# Redesigning a minibinder against the acetyltransferase YpeA

The starting design is a helical minibinder of 85 residues that rests mainly its fourth and fifth helices against the target, the acetyltransferase YpeA from Anoxybacillus. Every structure and binding outcome described here is a computational prediction, not a measurement.

Target sequence: MNIRHATVDDAERLAALILQVESESDYLLFEAGERKLTPEQQRSHLEAITNEDNTTILLAETDEGELVGYLLARGGFARRNRHSVYIVIGLLAAFRGKGMGTMLLTELERWAREKGVRRLELTVVVDNAPAISLYKKMGFEQEGVKRHSLNINGRYVDEYYMAKLLS

Starting design: GKSIQEVMYILIEDLARTFGDSEDLKEVAKNPSDDPEVNVERLMKVINDFDSESMDRAYKIIKKVSKKYGTNLVMLFFYHYYFSR

Here is the predicted structure of the unmutated complex.
Amino acid sequence: MNIRHATVDDAERLAALILQVESESDYLLFEAGERKLTPEQQRSHLEAITNEDNTTILLAETDEGELVGYLLARGGFARRNRHSVYIVIGLLAAFRGKGMGTMLLTELERWAREKGVRRLELTVVVDNAPAISLYKKMGFEQEGVKRHSLNINGRYVDEYYMAKLLS
Amino acid sequence: GKSIQEVMYILIEDLARTFGDSEDLKEVAKNPSDDPEVNVERLMKVINDFDSESMDRAYKIIKKVSKKYGTNLVMLFFYHYYFSR
């Protein structure tokens, strides 16, 4: 199992992975099939981040070369917030609970410190106990509650704002 | 150099011209927002209804305008696609 940065050559496989993860999770923003993602859109996205200092996509890859998870890391666009990076993690269902979230977050922190990033932040559905446990283990702390931010299966749910400060 | 908002207006006009049958793009072009993020949101709502070929054509235009004016507009669409909340 390897963690590496995505390149433009990953566009097709990454697009498929993202859509598959969305189809498997009740805790992500988009429902199964709600949106399209073409290889050309993904290639354009990957091209756009190639030269950015505070933005990347990390991939979890099996020894056989299969993509099984991702971490999206987007840094602030403005001079005042370029030090802060918002993250989203997605794993295929068959690969959850096997330490891959820890591997992705470990590599994220190494990259973030190398790039001078000072803050990592995310939102997470309050019912997602495994993800919250992972983030707390990795040193994230709750900063607040985003109330009724999503409607999941007819129920309005809260999200936590969580962040980790890097020194 | 042109500001991100000036380049956004150019993009909106190019998309509306290219997809002349889209009433939604015509509406965006008639009254664009002064906030680039609002314009991206409105454009993405339209583009997400396109078939895959038209989505690819739209993204090629976004990339072309981004390169021409040295403004990373694709980053705004990347951000909206993955991180809009």

Binder helix 4 runs along the target loop carrying Lys36 and Thr38 and the helix that follows it. Binder helix 5 presents aromatic side chains to that loop, to target His45, and to the strands bearing target Leu72, Arg74 and Tyr86. Each candidate is made from the best design so far, the incumbent, and compared with it.

## D51E, M75L and Y79D

Binder Asp51 has no steady target contact, Met75 lies against target Ala48, Ile49, Glu52 and Thr55, and Tyr79 hydrogen-bonds to target Arg74. What do D51E, M75L and Y79D do together?

They are predicted to be beneficial, and this candidate becomes the incumbent. Glu51 stays free, Leu75 touches target Glu52 and Phe77, and Asp79 meets that same phenylalanine while forming a salt bridge with Arg74. The new charge pair is a plausible reason, though no change is isolated.

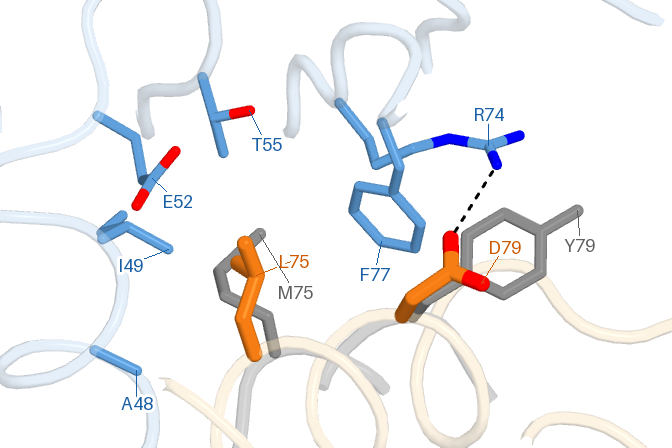
M75L and Y79D near target Glu52, Arg74 and Phe77, with old side chains gray, new ones orange and target residues blue. In every panel, a dashed line is a polar contact in that particular model; the description keeps to bonds found in a majority of the models.

## Y82N

Binder Tyr82, on helix 5, nestles among target Ile18, His45 and Leu72 and hydrogen-bonds to Gln42. How does Y82N fare?

It is predicted to weaken binding greatly, and is dropped. The binder can no longer be placed reliably. Asparagine can hydrogen-bond, but it is probably too small to fill the ring's space.

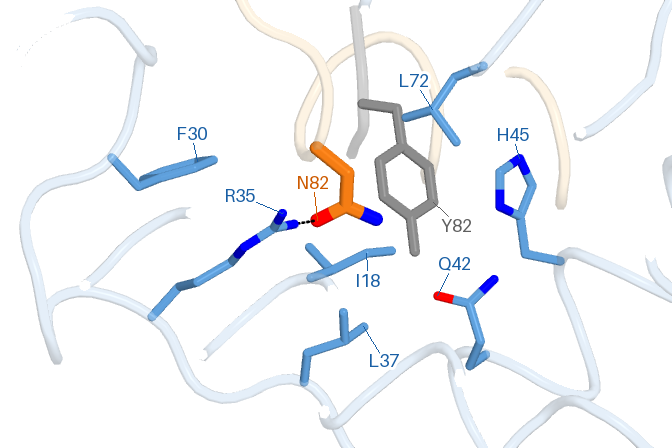
Y82N with target Ile18, Gln42, His45 and Leu72.

## D56T, K63Y and F78I

On binder helix 4, Asp56 hydrogen-bonds to target Thr38, and Lys63 pairs with target Glu40 and Glu47. On helix 5, Phe78 touches target His45, Ile49, Thr55 and Arg74. What follows from D56T, K63Y and F78I?

The set is predicted to be strongly deleterious, so the incumbent stays. No dependable pose emerges. Lost charge pairs or lost aromatic packing could each be responsible.

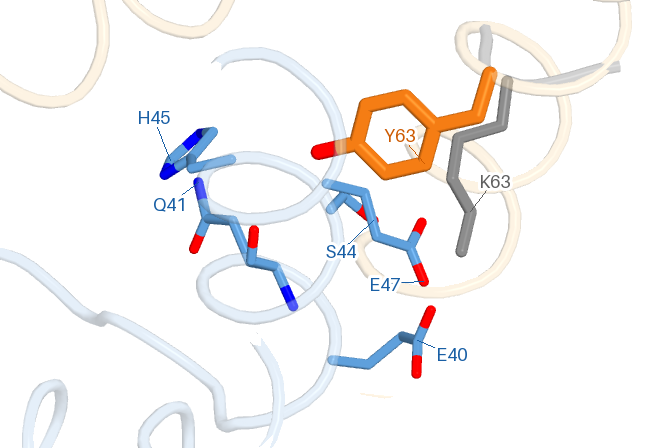
K63Y, laid onto the earlier design's pose, near target Glu40, Ser44 and Glu47.

## L76E, F83S and R85M

Binder Leu76 touches target Phe77, and binder Phe83 covers target Leu72, Arg74, Tyr86 and Val88. The binder's terminal Arg85 hydrogen-bonds to target Thr123, near the like charge of Lys146. How do L76E, F83S and R85M compare?

Predicted binding is much weaker, and the candidate is discarded. Its placement is uncertain, but turning two hydrophobic contact residues polar is a likely cost.

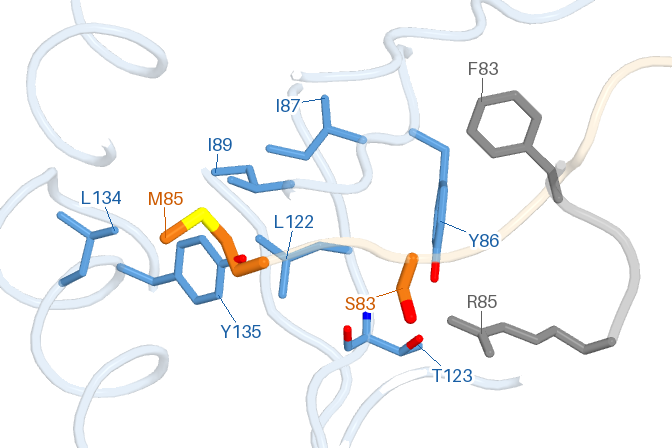
R85M and F83S, laid onto the earlier design's pose, near target Tyr86, Thr123 and Tyr135.

## K63D, V74T and Y81M

Binder Lys63 faces target Glu40 and Glu47, and Val74 meets target Ser44 and Ala48. Binder Tyr81 lies against target Arg35, Leu37 and His45, hydrogen-bonding to Arg35 and the Lys36 backbone. What happens with K63D, V74T and Y81M?

These changes are predicted to weaken binding sharply and are not kept. Without a trustworthy pose the cause stays open, although aspartate may repel the glutamates and methionine lacks tyrosine's hydroxyl.

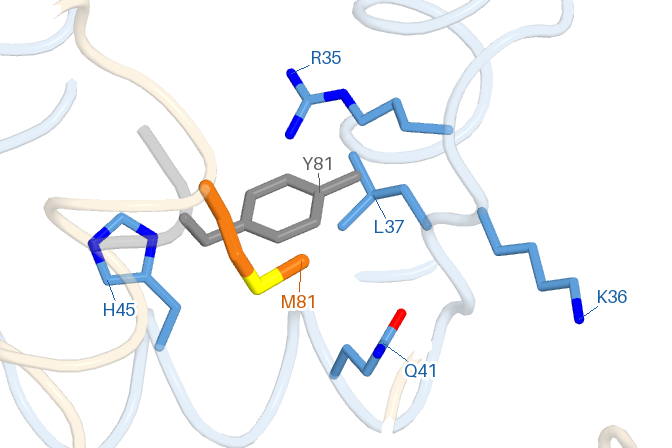
Y81M with target Arg35, Lys36, Leu37 and His45.

## S52D, M55I and Y81L

On binder helix 4, Ser52 grazes target Lys36 and Thr38, and Met55 leans on target Lys36 and Gln41. Tyr81 holds the target's Arg35 loop. Where do S52D, M55I and Y81L lead?

The combination is predicted to be neutral, leaving the incumbent in place. Asp52 gains a salt bridge with Lys36 and Ile55 keeps methionine's partners, while Leu81 loses the loop and touches only target His45. Gains and losses may cancel.

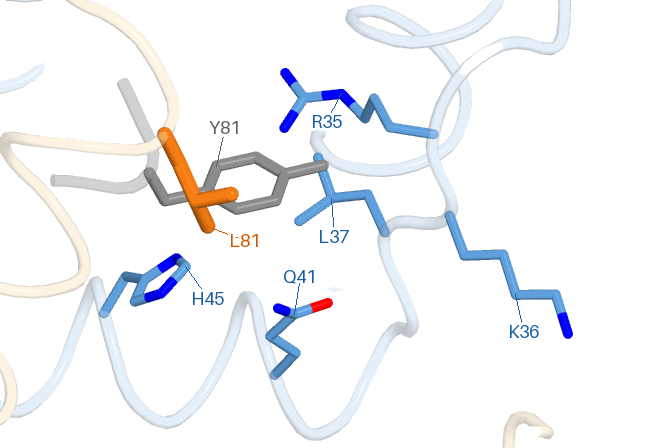
Y81L with target Arg35, Lys36 and His45.

## D56N, F78V and F83L

Binder Asp56 hydrogen-bonds to target Thr38, while the Phe78 and Phe83 rings both contact target Arg74 and its surroundings. What is the effect of D56N, F78V and F83L?

It is predicted to be highly deleterious, and the incumbent stands. The binder finds no convincing position. Valine and leucine are still hydrophobic, so ring size and shape may matter, though the change at 56 could contribute.

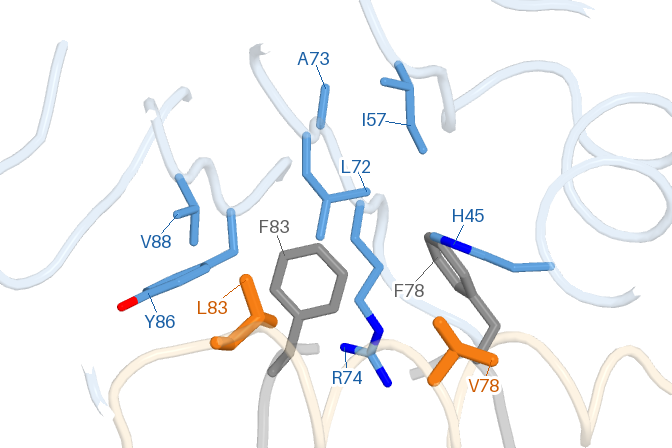
F83L and F78V with target His45, Leu72, Arg74 and Tyr86.

## F77D

The binder's own Phe77, on helix 5, only brushes target His45. What does F77D do?

This change is predicted to weaken binding severely and is rejected. The pose becomes unreliable, which so slight a contact does not explain. The ring may instead support the binder's fold.

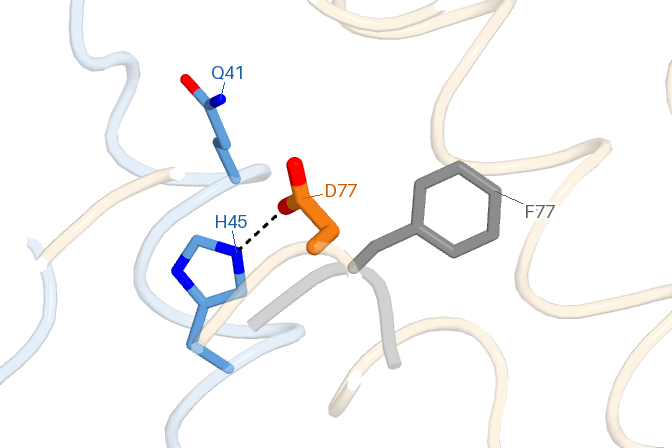
F77D near target Gln41 and His45.

## M55I

Binder Met55 rests against target Lys36 and Gln41. How does M55I perform alone?

It is predicted to strengthen binding and is carried forward. Ile55 keeps both partners and adds target Thr38. The branched, less flexible side chain probably fits this loop more snugly, and may have helped offset Y81L earlier.

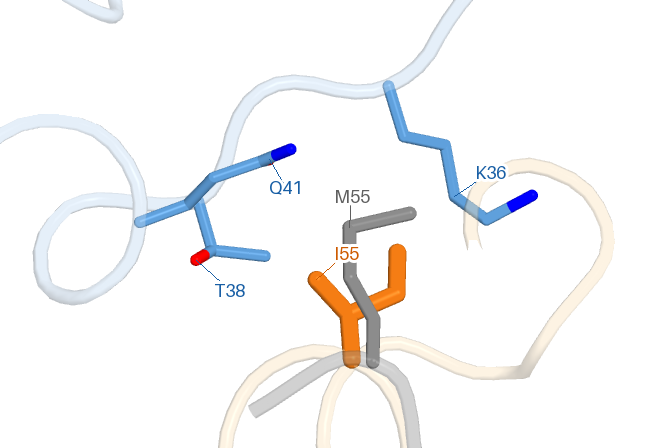
M55I with target Lys36, Thr38 and Gln41.

## Y81L, Y82N and R85N

Binder Tyr81 grips the target's Arg35 loop, Tyr82 reaches target Ile18 and Gln42, and Arg85 bonds to target Thr123 and Glu159. What comes of Y81L, Y82N and R85N?

The prediction is strongly deleterious, so none is kept. Leu81 moves to target Phe30, Asn82 bonds to Arg35, and Asn85 bonds to target Tyr135 and the backbone of Ile87, Ile89 and Thr123. Binder Phe78 leaves target Ile49 and Thr55. The new hydrogen bonds apparently cannot repay the disrupted contacts.

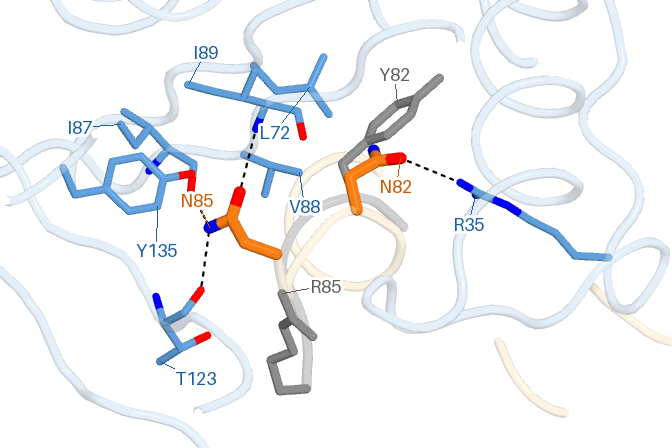
R85N and Y82N near target Arg35, Ile87 and Thr123, with the old binder laid onto the new pose.

## K63L

In the incumbent, binder Lys63 hydrogen-bonds to target Ser44 and forms a salt bridge with Glu47. What does K63L bring?

A large weakening of binding is predicted, and lysine stays. Leu63 merely touches Glu47, and binder Tyr59 loses contact with Ser44. Binder Lys67 takes over the salt bridge, which suggests that the missing bond to Ser44 is the greater loss.

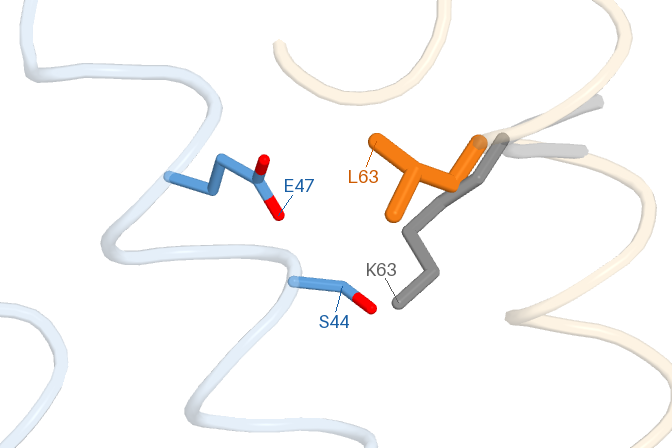
K63L with target Ser44 and Glu47.

## S52P, K60R and K63T

Binder Ser52 skims target Lys36 and Thr38, Lys60 has no lasting target partner, and Lys63 bonds to target Ser44 and Glu47. How do S52P, K60R and K63T turn out?

Together they are predicted to be beneficial, giving a new incumbent. Pro52 settles against Lys36, Arg60 forms a salt bridge with target Glu40, and Thr63 keeps the Ser44 hydrogen bond that leucine could not make. Any of these may help outweigh the lost Glu47 pairing and binder Asp56's closeness to the like-charged Glu40.

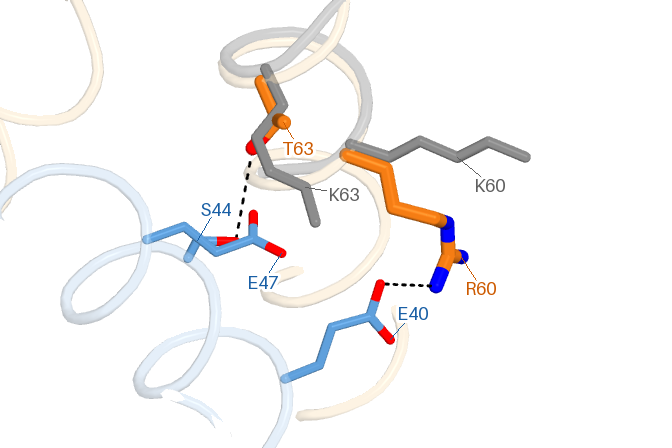
K63T and K60R with target Glu40, Ser44 and Glu47.

## I4T, V46I and Y81L

Binder Ile4 and Val46, on helices 1 and 3, have no steady target contact here, while Tyr81 bonds to target Arg35 and Lys36. What results from I4T, V46I and Y81L?

They are predicted to weaken binding greatly and are set aside. Leu81 keeps a backbone bond to Arg35 and touches target Gln41 and His45, but tyrosine's side-chain hydrogen bonds vanish. The other changes might add a cost within the fold.

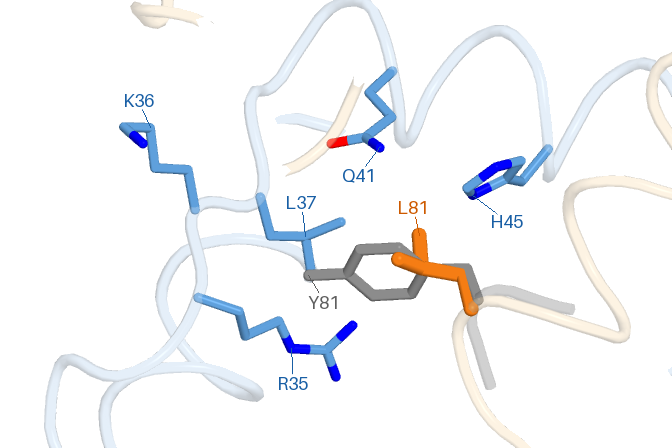
Y81L with target Arg35, Gln41 and His45.

## D14E

Binder Asp14, on helix 1, makes no steady contact with the target. What difference does D14E make?

It is predicted to be neutral, and the incumbent remains. Glu14 also has no target partner, so the interface probably sees little change.

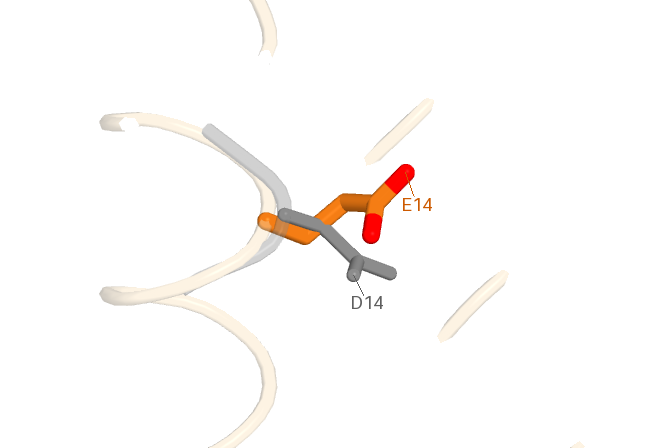
D14E, with no target residue close enough to draw.

## Y81L

Binder Tyr81 both lies against and hydrogen-bonds to the target loop from Arg35 to Leu37. What does Y81L do by itself?

The change is predicted to be deleterious and is not adopted. Leu81 retains the backbone bond to Arg35 and touches Leu37, but the side-chain bonds go, as does binder Asn48's backbone bond to target Lys36. Hydrophobic contact alone seems insufficient here.

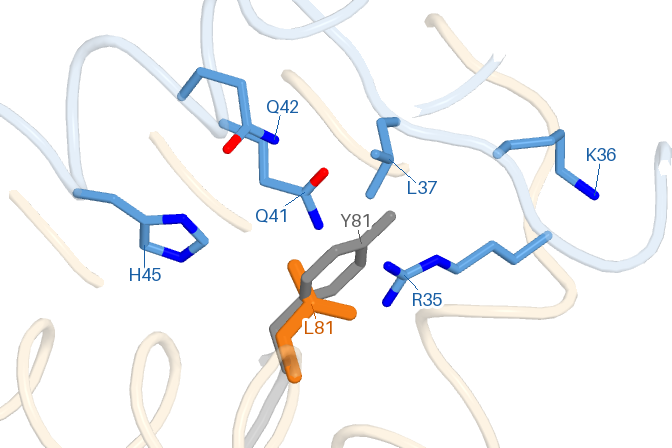
Y81L with target Arg35, Lys36 and Leu37.

## R17E, L25V and Y81L

Binder Arg17 and Leu25, on helices 1 and 2, lack steady target contacts, unlike Tyr81 at the target's Arg35 loop. How does a candidate with R17E, L25V and Y81L compare?

Its predicted binding is far weaker, so the incumbent holds. Leu81 again lacks tyrosine's side-chain bonds, and binder Arg60 loses its salt bridge with target Glu40. Glu17 and Val25 stay off the interface, so any effect of theirs is probably indirect.

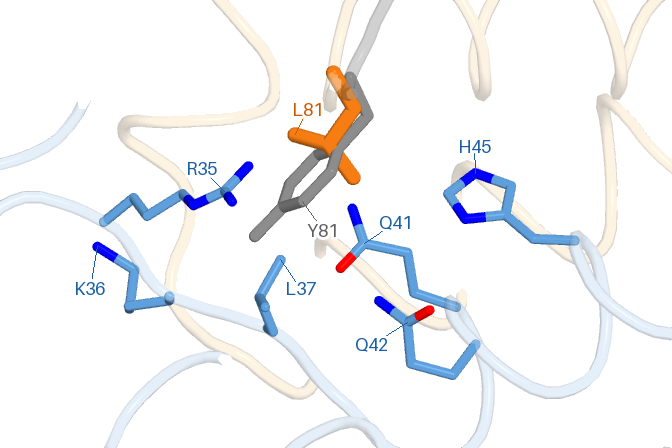
Y81L with target Arg35, Leu37 and His45.

## G20P, H80V and Y82N

Binder Gly20, in a loop, and His80, on helix 5, have no regular target partners, while Tyr82 contacts target Ile18, Gln42, His45 and Leu72. What do G20P, H80V and Y82N yield?

They are predicted to weaken binding and are left out. Asn82 touches Leu72 and bonds to target Arg35, which loses its hydrogen bond with binder Tyr81's side chain. The missing ring is again a likely cost. Binder Asn48 gains contacts with that target loop, but why the loss is milder than with Y82N alone is unclear.

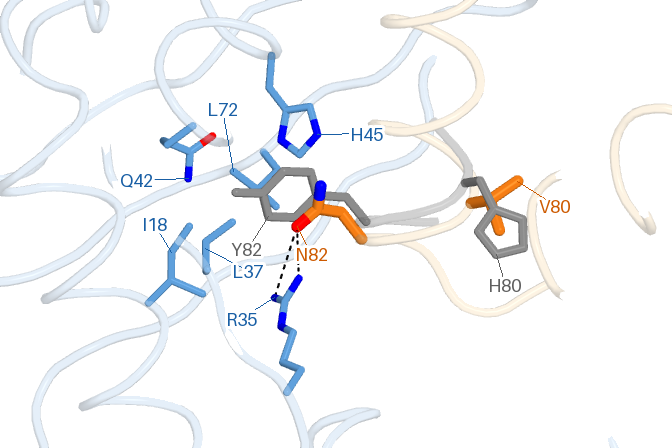
Y82N and H80V with target Ile18, Arg35 and Leu72.

## The final design

The best design carries D51E, S52P, M55I, K60R, K63T, M75L and Y79D. It is predicted to bind far better than the start, and its interface is modelled with confidence.

Final sequence: GKSIQEVMYILIEDLARTFGDSEDLKEVAKNPSDDPEVNVERLMKVINDFEPESIDRAYRIITKVSKKYGTNLVLLFFDHYYFSR

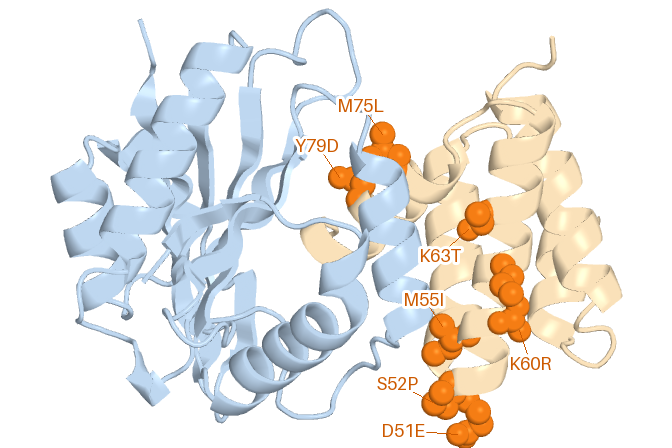
The final complex, with the target pale blue, the binder pale orange and side chains that differ from the start as orange spheres.

## What YpeA wants from a binder

The predictions favor an aromatic face on binder helix 5. Single changes support Tyr81, which hydrogen-bonds to the target's Arg35 loop, and Tyr82, which fills the space by target Ile18, His45 and Leu72. Binder Phe78 and Phe83 also appear important, though that evidence comes from combined changes.

Around this core, the predictions favor isoleucine at binder position 55 and a side chain at 63 that can hydrogen-bond to target Ser44. An acid at binder 79 facing target Arg74 and an arginine at binder 60 facing target Glu40 belong to favorable combinations, but neither is tested alone.

The predictions argue against shrinking the interface rings, placing leucine at binder position 63, or putting an acid in place of binder Phe77, however little of the target that ring touches.